The target was a core-binding (CB) domain-containing protein from a Candidatus Bathyarchaeota archaeon, and the binder was an 86-residue minibinder.

Target sequence: MGRAKYGYLLQDIDIKRWYENVARGSEVTADVYLRRLGAFCKHFKLKPKRLVALGEDELYNLLLDYVSALERAGRAGSYIESALKAVKSWLAHNGIEIRRRIKIRGARDTPSLTVDQNFRGMIP

Starting design: GFKSWEDAADFMTRDAEEWEEEGDPQYPRLARLRNNFLDALDAYERAGGGDGELYDRMFDRFEEYMEFRSRNRKRLAAARAARAAQ

Predicted starting complex, target first:
Amino acid sequence: MGRAKYGYLLQDIDIKRWYENVARGSEVTADVYLRRLGAFCKHFKLKPKRLVALGEDELYNLLLDYVSALERAGRAGSYIESALKAVKSWLAHNGIEIRRRIKIRGARDTPSLTVDQNFRGMIP
Amino acid sequence: GFKSWEDAADFMTRDAEEWEEEGDPQYPRLARLRNNFLDALDAYERAGGGDGELYDRMFDRFEEYMEFRSRNRKRLAAARAARAAQ
């Protein structure tokens, strides 16, 4: 394990379970997500487990505020998008879904895919 | 997402070659970032693949490449659309 920067987060069994589940799809993605979650939590001075205790409205506002902060800092859209994906992945691991749209300046024009496509995603 | 760092290295190799073939003016900078990542990956592997500091340095080079690429997304998409229309 070569994860120094946010590796301490894996001491929590729930974080480790989330990380290992993401890593089944891609170990690189899991390491990206760990860095993004760590940076998000450091920014707000919150632990990842404290995020799970917040209400949906507060979580949505934190995500909006984080996007604004990253845009002011000049981060690229792909970085900001991966940050949102990582935090949402951790929240989804805990049964929390943020469905409200969050736009990123200079981001792709891909619409939200939260409609019924999940049931009929189908074929290949 | 990449399944392994070798997959990321393969992607960067093909991606930078594509920029070169397209005559992209930012190719020299992208190529430098690719080389920085490949060098850091090699150092990490030569050290046995367990050094946390070398891992973080390799990861930083990977993110520098990907973020630079992302900043060039609109220009890259326009160039590829123009090529496909020929």
């Amino acid at each position: 394990m070569g994860r120094a920067k946010y590796g301490y987060l894996l001491q929590d069994i729930d974080i480790k379970r989330w990380y290992e589940n993401v890593a089944r799809g891609s170990e690189v993605t899991a390491d990206v997500y760990l860095r993004r979650l760590g940076a998000f939590c450091k920014h707000f001075k919150l632990k990842p487990k404290r995020l799970v205790a917040l209400g949906e409205d507060e979580l949505y506002n934190l995500l909006l505020d984080y996007v604004s902060a990253l845009e002011r800092a000049g981060r690229a859209g792909s970085y900001i998008e991966s940050a949102l994906k990582a935090v949402k992945s951790w929240l989804a691991h805990n049964g929390i879904e943020i469905r409200r749209r969050i736009k990123i300046r200079g981001a792709r024009d891909t619409p939200s895919l939260t409609v019924d496509q999940n049931f009929r995603g189908m074929i290949p | 997402g990449f399944k392994s760092w070798e997959d990321a290295a393969d992607f960067m190799t093909r991606d930078a070659e594509e920029w070169e073939e397209e005559g992209d003016p930012q190719y020299p900078r992208l190529a430098r970032l690719r080389n920085n990542f490949l060098d850091a990956l090699d150092a990490y592997e030569r050290a046995g693949g367990g050094d946390g500091e070398l891992y973080d340095r390799m990861f930083d080079r990977f993110e520098e490449y990907m973020e630079f690429r992302s900043r060039n997304r609109k220009r890259l998409a326009a160039a590829r659309a123009a090529r496909a229309a020929q």

The starting design met the target mainly through its third helix. Binder Tyr55, Phe59 and Phe62 lay along the target helix bearing Val28, Asp31 and Val32, while binder Asp56, Asp60 and Glu63 formed salt bridges with target Arg35. Farther along, binder Glu67, Ser70 and Arg71 engaged the target stretch from Gly74 to Ser78. Near the binder's N-terminus, Phe2 and Trp5 rested against target Val28.

All structures and binding outcomes here were predicted by computation, not measured. Each variant was built on the reference, the best design up to that point, and compared with it.

## Variant 1: Asp56

Glutamine in place of Asp56 was predicted to bind far more weakly. The aspartate had touched target Ala4, hydrogen-bonded to the backbone of target Lys5 and paired with target Arg35. The variant could not be placed reliably on the target. Glutamine is both neutral and longer, and either difference could have disturbed this junction.

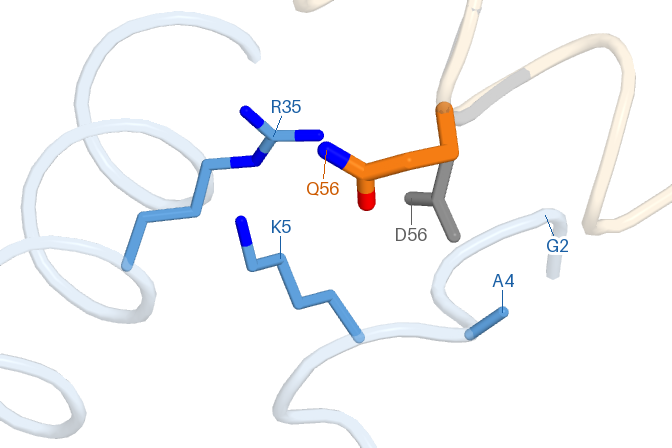
Glutamine in place of Asp56, laid onto the reference pose near target Ala4, Lys5 and Arg35, with the old side chain gray, the new one orange and target residues blue. Dashes in these pictures mark polar contacts in a single prediction; the text goes by what most predictions agree on, which may be fewer bonds.

## Variant 2: Phe62

Isoleucine in place of Phe62 gave a poorer predicted binder. The pose shifted, and position 62 traded target Val28 for target Leu113. Binder Phe59 picked up Val28, but binder Phe2 lost both it and target Ser26. The shorter, branched side chain probably could not fill the ring's space.

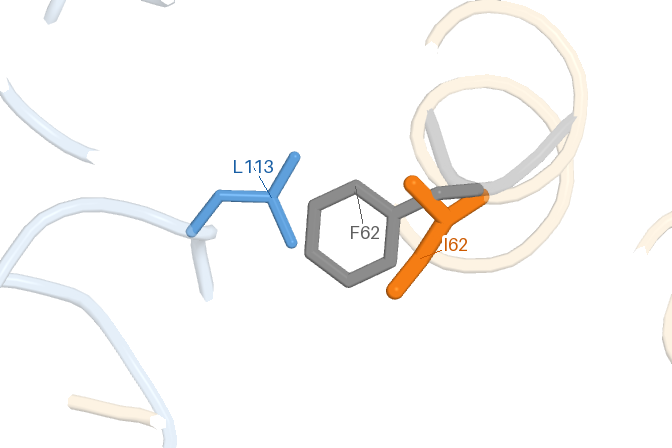
Isoleucine in place of Phe62 near target Leu113, with the old binder laid onto the new pose.

## Variant 3: Phe2, Met66 and Glu67

Tyrosine in place of Phe2, asparagine in place of Met66 and methionine in place of Glu67 were together expected to hurt badly. No dependable complex emerged. Phe2 had contacted target Ser26 and Val28, Met66 had only grazed target Ser78, and Glu67 had paired with target Arg75. Methionine cannot form that salt bridge, though blame could not be assigned to any one replacement.

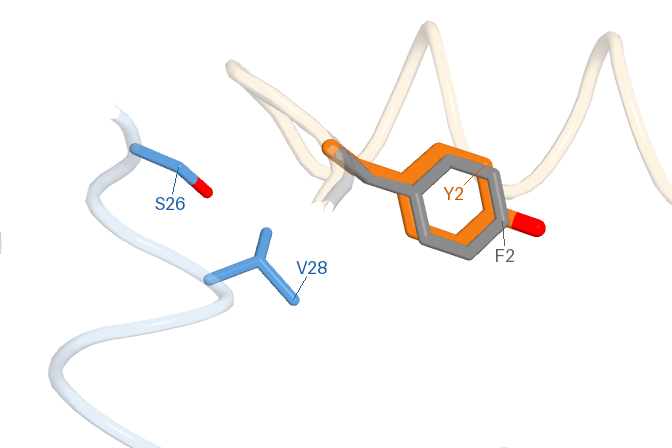
Tyrosine in place of Phe2, laid onto the reference pose beside target Ser26 and Val28.

## Variant 4: Tyr55 and Ser70

With histidine in place of Tyr55 and aspartate in place of Ser70, the design was predicted to bind more tightly. The smaller histidine kept tyrosine's contacts with target Gly2, Arg3 and Asp31, including the hydrogen bond to Asp31. Position 70 gave up its hydrogen bonds to target Ser78 and settled against target Ala76. Elsewhere, binder Lys3 gained a backbone hydrogen bond with target Glu27, and binder Trp5 bonded to target Asp31. Neither replacement could be credited alone, and both entered the reference.

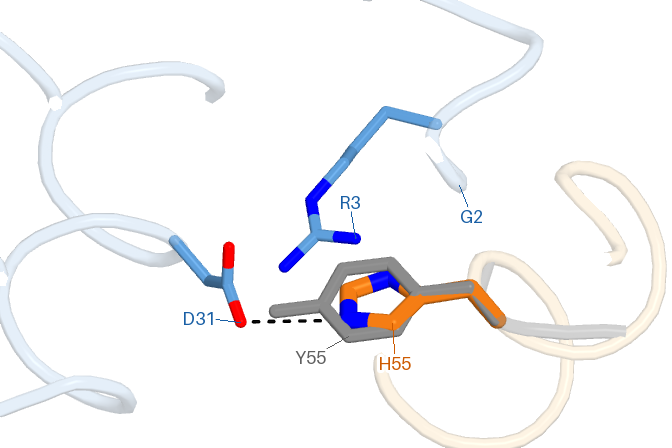
Histidine in place of Tyr55 beside target Gly2, Arg3 and Asp31, with the old binder laid onto the new pose.

## Variant 5: Ser4

Threonine in place of Ser4 left predicted binding essentially unchanged. Both residues only brushed target Glu27 and Val28, so the extra methyl group apparently had little to act on. The reference kept serine.

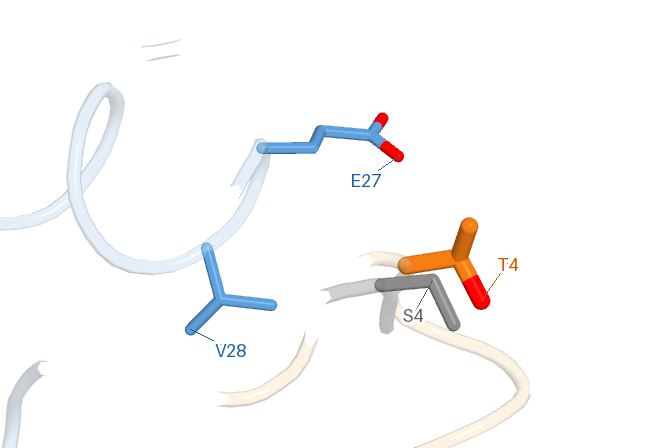
Threonine in place of Ser4 near target Glu27 and Val28.

## Variant 6: Thr13, Tyr44 and Glu63

Isoleucine in place of Thr13, tryptophan in place of Tyr44 and aspartate in place of Glu63 made a better predicted binder. Position 13 made no lasting target contact before or after, and position 44 stayed at the fringe of target Arg3. Glu63 had bridged target Arg35 and Arg36, whereas the shorter aspartate kept Arg36 and met target Tyr79.

The pose shifted, bringing binder Glu67 against Tyr79 and letting binder Asp70 bond to the backbone of target Gly77, while binder Asp56 lost its salt bridge to Arg35. A closer fit around Tyr79 may have helped, but the replacements were not separated. All three were carried forward.

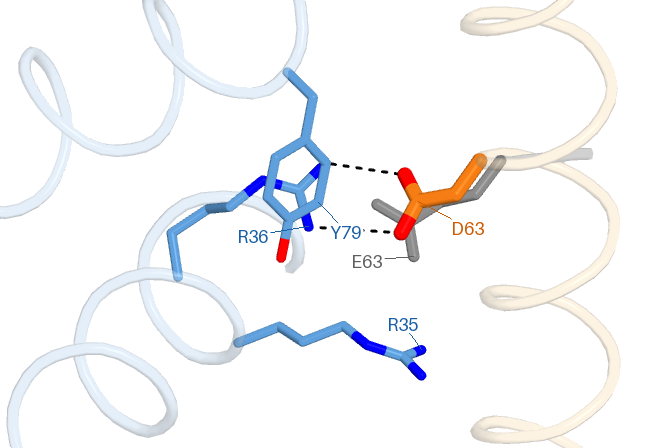
Aspartate in place of Glu63 with target Arg35, Arg36 and Tyr79.

## Variant 7: Phe11 and Asp60

Predicted binding was much weaker with valine in place of Phe11 and serine in place of Asp60. The variant found no reliable position on the target. Phe11 had only skimmed target Phe119 and Met122, while Asp60 had formed a salt bridge with target Arg35. Losing that charge was a plausible cause, although shrinking Phe11 might also have loosened the binder's own fold.

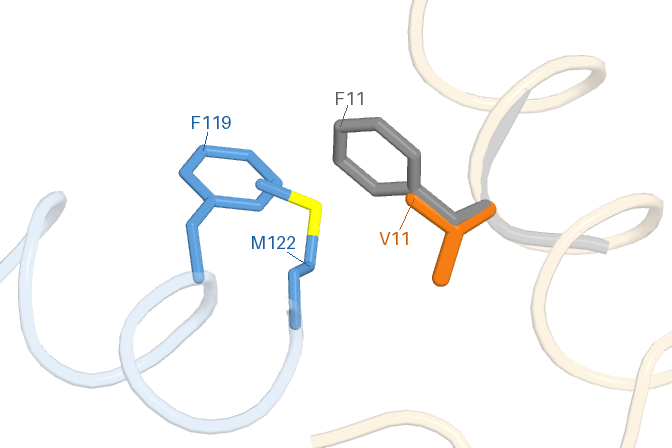
Valine in place of Phe11, laid onto the reference pose near target Phe119 and Met122.

## Variant 8: Lys3

Arginine in place of Lys3 was expected neither to help nor to hurt. The hydrogen bond to target Glu27 ran from backbone to backbone, and it survived the exchange of one long, positive side chain for another. Lysine stayed in the reference.

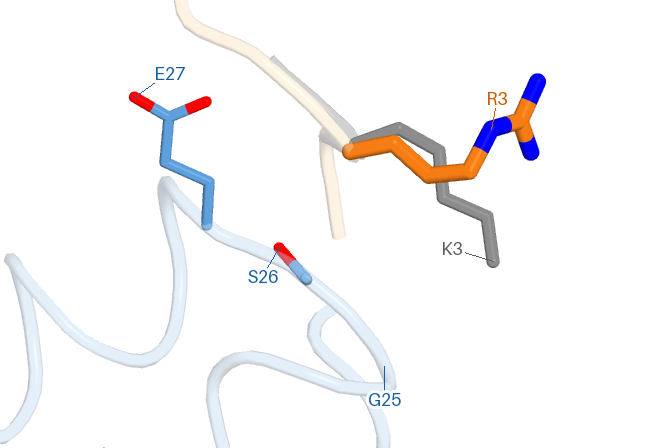
Arginine in place of Lys3 beside target Gly25, Ser26 and Glu27.

## Variant 9: Asp56

Glutamate in place of Asp56 yielded a far poorer predicted binder. It formed a salt bridge with target Arg35 but lost the contact with target Ala4 and the hydrogen bonds involving target Lys5 and Arg35. Neighboring binder His55 also left target Arg3. Since glutamine had fared badly too, the site seemed to need aspartate's short reach, and charge alone was not enough.

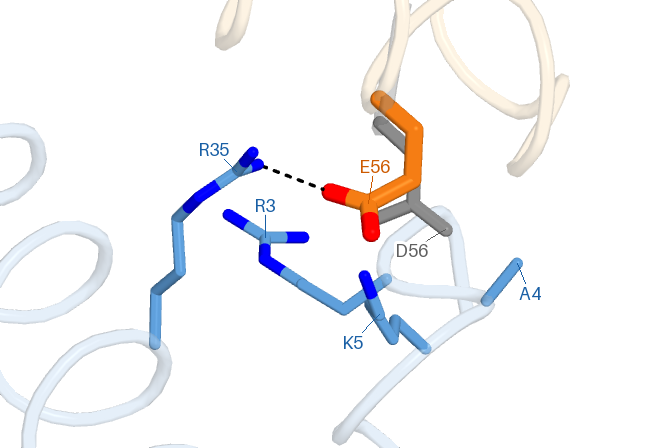
Glutamate in place of Asp56 among target Arg3, Ala4, Lys5 and Arg35.

## Variant 10: Phe2 and Asp51

Leucine in place of Phe2, together with valine in place of Asp51, was expected to hurt greatly. Leucine retained the hydrogen bond from its backbone to target Ser26 but no longer reached target Val28. Position 51 remained peripheral, drifting from target Gly2 toward Ala4 and Gly7. As the pose moved, binder His55 lost target Arg3 and binder Asp56 lost its bond to target Arg35. Either replacement could have caused the shift.

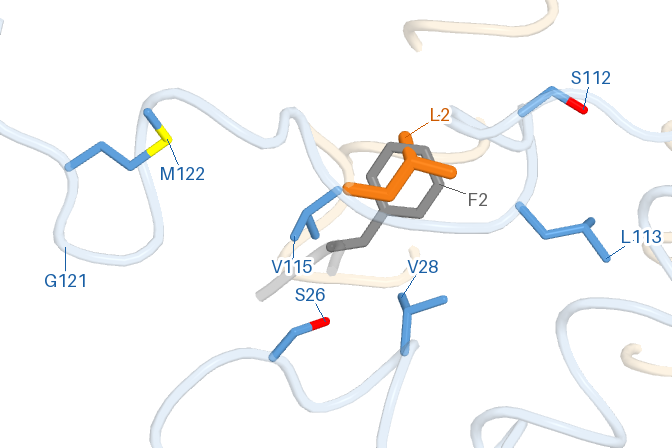
Leucine in place of Phe2, with nearby target residues including Ser26, Val28 and Met122.

## Variant 11: Gly52, Arg69 and Arg71

Phenylalanine in place of Gly52, with tryptophans in place of Arg69 and Arg71, was predicted to bind much more weakly. Phe52 pressed against target Gly2, Arg3 and Ala4, which glycine had scarcely met. Trp69 exchanged target Phe119 for Gly121 and removed a likely repulsion with target Arg108. Trp71 lost arginine's hold on target Gly74 and Ala76. The pose moved, breaking hydrogen bonds from binder Lys3, Asp56 and Arg73. Together, the bulky rings seemed to cost more in polar contacts than they added in packing.

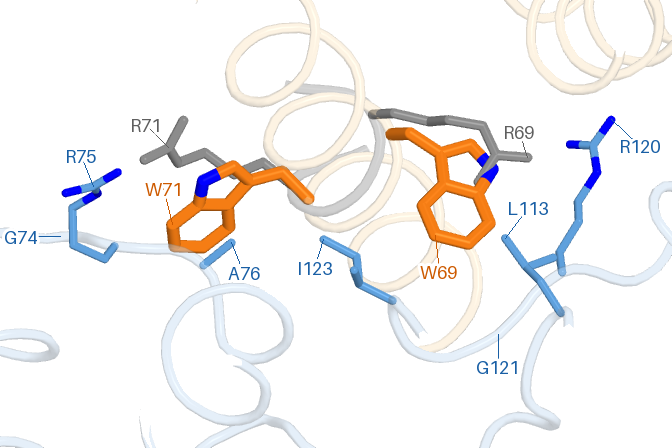
Tryptophans in place of Arg69 and Arg71, with target residues including Gly74, Ala76 and Gly121.

## Variant 12: Lys3

Phenylalanine in place of Lys3 produced a much poorer predicted binder. It kept the backbone bond with target Glu27 and added contact with target Met122, while distant binder Arg71 lost its bond to target Gly74. These contacts did not explain so large a drop. As arginine had been tolerated, a positive or flexible side chain may have suited this spot beside the acidic Glu27.

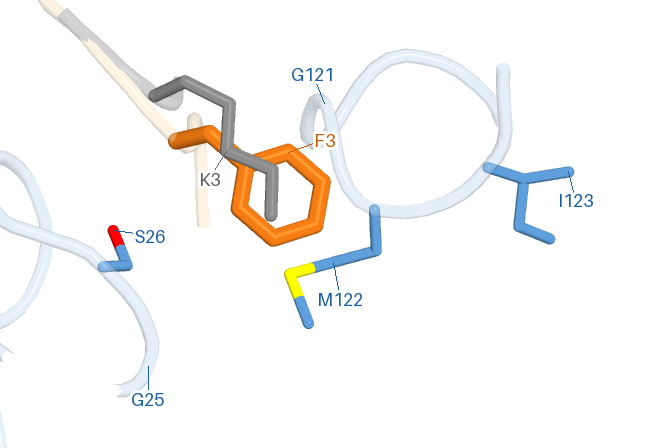
Phenylalanine in place of Lys3 near target Ser26, Gly121 and Met122.

## Variant 13: Phe59

Tyrosine in place of Phe59 was expected to hurt severely. Phenylalanine had nestled against target Asp31, Val32 and Arg35, but with tyrosine no trustworthy arrangement was found. The added hydroxyl probably lacked room or a partner in this central patch.

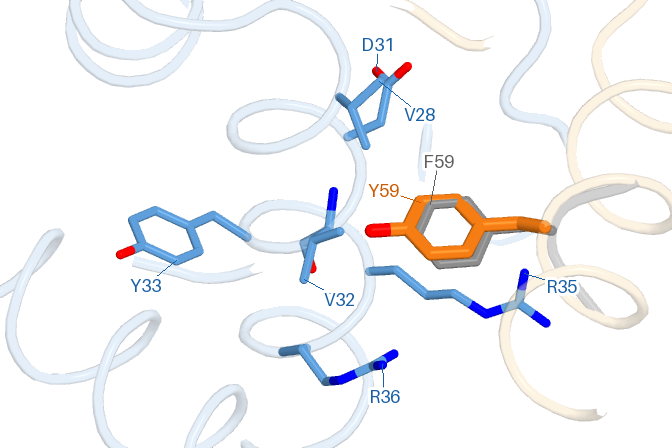
Tyrosine in place of Phe59, laid onto the reference pose near target Asp31, Val32 and Arg35.

## Variant 14: Asp70

With glutamate in place of Asp70, predicted binding weakened sharply. Both residues touched target Ala76 and Ser78, but only aspartate hydrogen-bonded to the backbone of target Gly77 and Ser78. Binder Asp56 also lost its bond to target Arg35. Exposed backbone amides at the start of a helix suit short acceptors such as aspartate or the original serine, and glutamate likely overshot them.

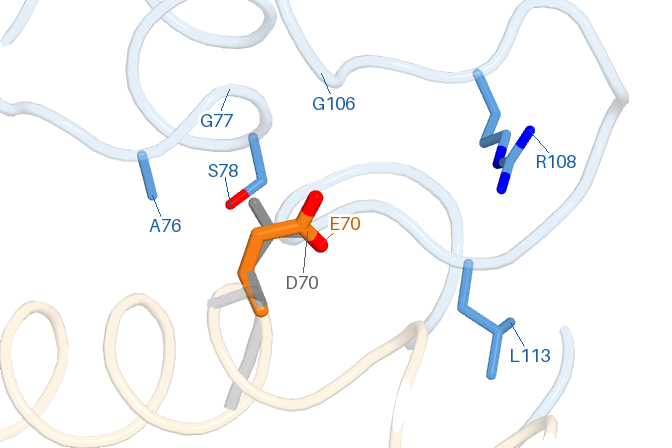
Glutamate in place of Asp70 beside target Ala76, Gly77 and Ser78.

## Variant 15: Phe59

Methionine in place of Phe59 was predicted to bind more tightly. It preserved the contacts with target Asp31, Val32 and Arg35, while binder Phe62 returned to target Val28 and binder Trp5 to target Glu27. Binder Glu6 also drew near Glu27, a possible repulsion. Where tyrosine had added rigid bulk, flexible methionine may have let the helices settle closer. This variant became the reference.

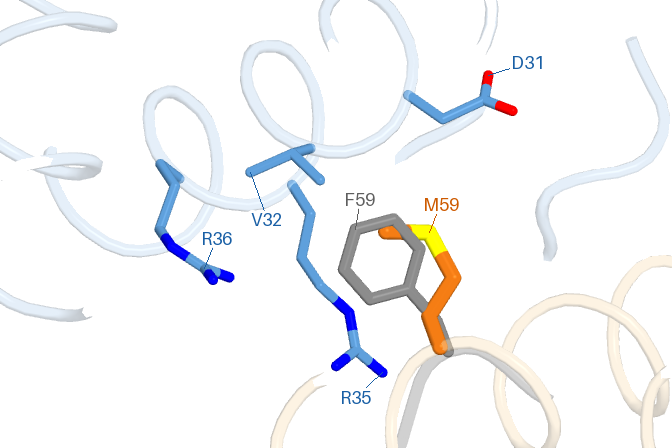
Methionine in place of Phe59 against target Asp31, Val32, Arg35 and Arg36.

## Variant 16: Phe62

Tyrosine in place of Phe62 made a far poorer predicted binder. Phenylalanine had rested on target Val28, and the variant could not be positioned with any certainty. Taken with isoleucine, this suggested a site that needed both the ring's shape and a nonpolar tip.

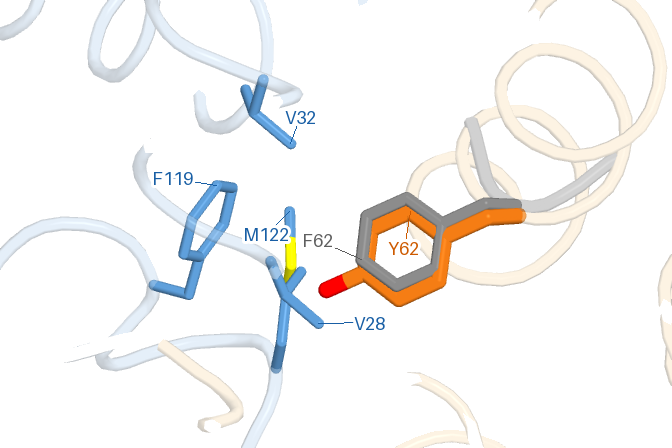
Tyrosine in place of Phe62, laid onto the reference pose near target Val28, Val32, Phe119 and Met122.

## Variant 17: Glu67

Valine in place of Glu67 was expected to hurt a great deal. No convincing complex formed. Glutamate had paired with target Arg75, bonded to the backbone of target Ala76 and leaned on target Tyr79. Valine can supply neither polar interaction and is less comfortable in a helix. The result was consistent with the earlier variant that carried methionine here.

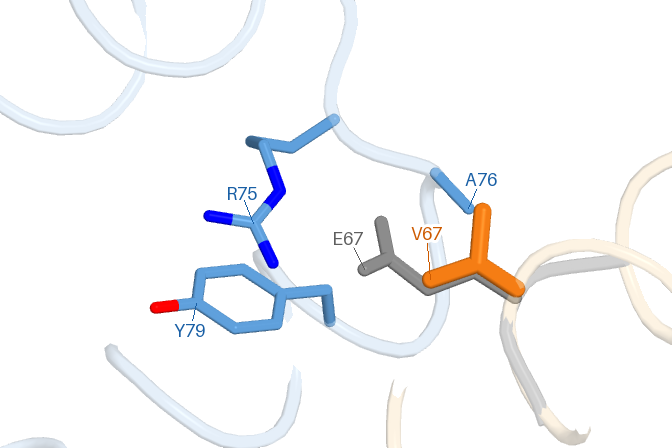
Valine in place of Glu67, laid onto the reference pose beside target Arg75, Ala76 and Tyr79.

## Variant 18: Glu20

Arginine in place of Glu20 was expected to help. Neither residue made lasting contact with the target, so contacts offered no explanation. The charge reversal might have eased repulsion within the binder's acidic first helix. The replacement was kept.

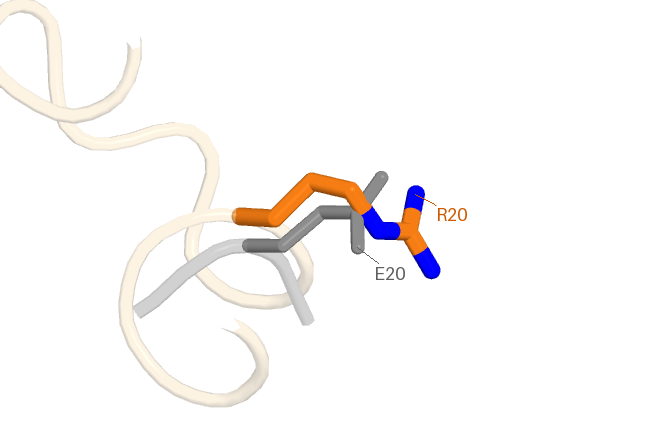
Arginine in place of Glu20, with no target residue close enough to be drawn.

## What the predictions favor

Variant 18 was the best design overall, a far better predicted binder than the start, with a confidently modelled interface. It carried Ile13, Arg20, Trp44, His55, Met59, Asp63 and Asp70.

Final design: GFKSWEDAADFMIRDAEEWREEGDPQYPRLARLRNNFLDALDAWERAGGGDGELHDRMMDRFDEYMEFRDRNRKRLAAARAARAAQ

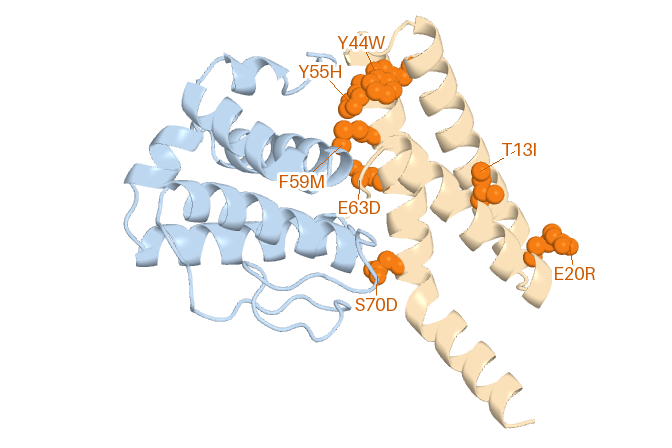
The whole final complex, with the target pale blue, the binder pale orange and side chains that differ from the start as orange spheres.

The predictions favored a binder whose third helix offered snug nonpolar side chains to target Val28 and Val32: flexible methionine at binder position 59 and phenylalanine at 62. Binder Phe2 and Trp5 added to the cover over Val28, and binder His55 and Trp5 hydrogen-bonded to target Asp31.

Around that patch, the predictions favored acids of the proper length. Short aspartates suited binder positions 56 and 70, where they met the target backbone at Lys5 and at Gly77 and Ser78. Binder Asp60 and Asp63 paired with the target's Arg35 and Arg36 cluster, and binder Glu67 with target Arg75, although the replacements at 60 and 63 were never tested alone. At binder position 3, lysine and arginine served equally well.

The changes to avoid were lengthening Asp56 or Asp70, putting tyrosine at 59 or 62, trading the ring at 62 for isoleucine, making position 67 nonpolar, and placing phenylalanine at 3. Added aromatic bulk at the edges also fared poorly when it came at the expense of hydrogen bonds to the target's backbone.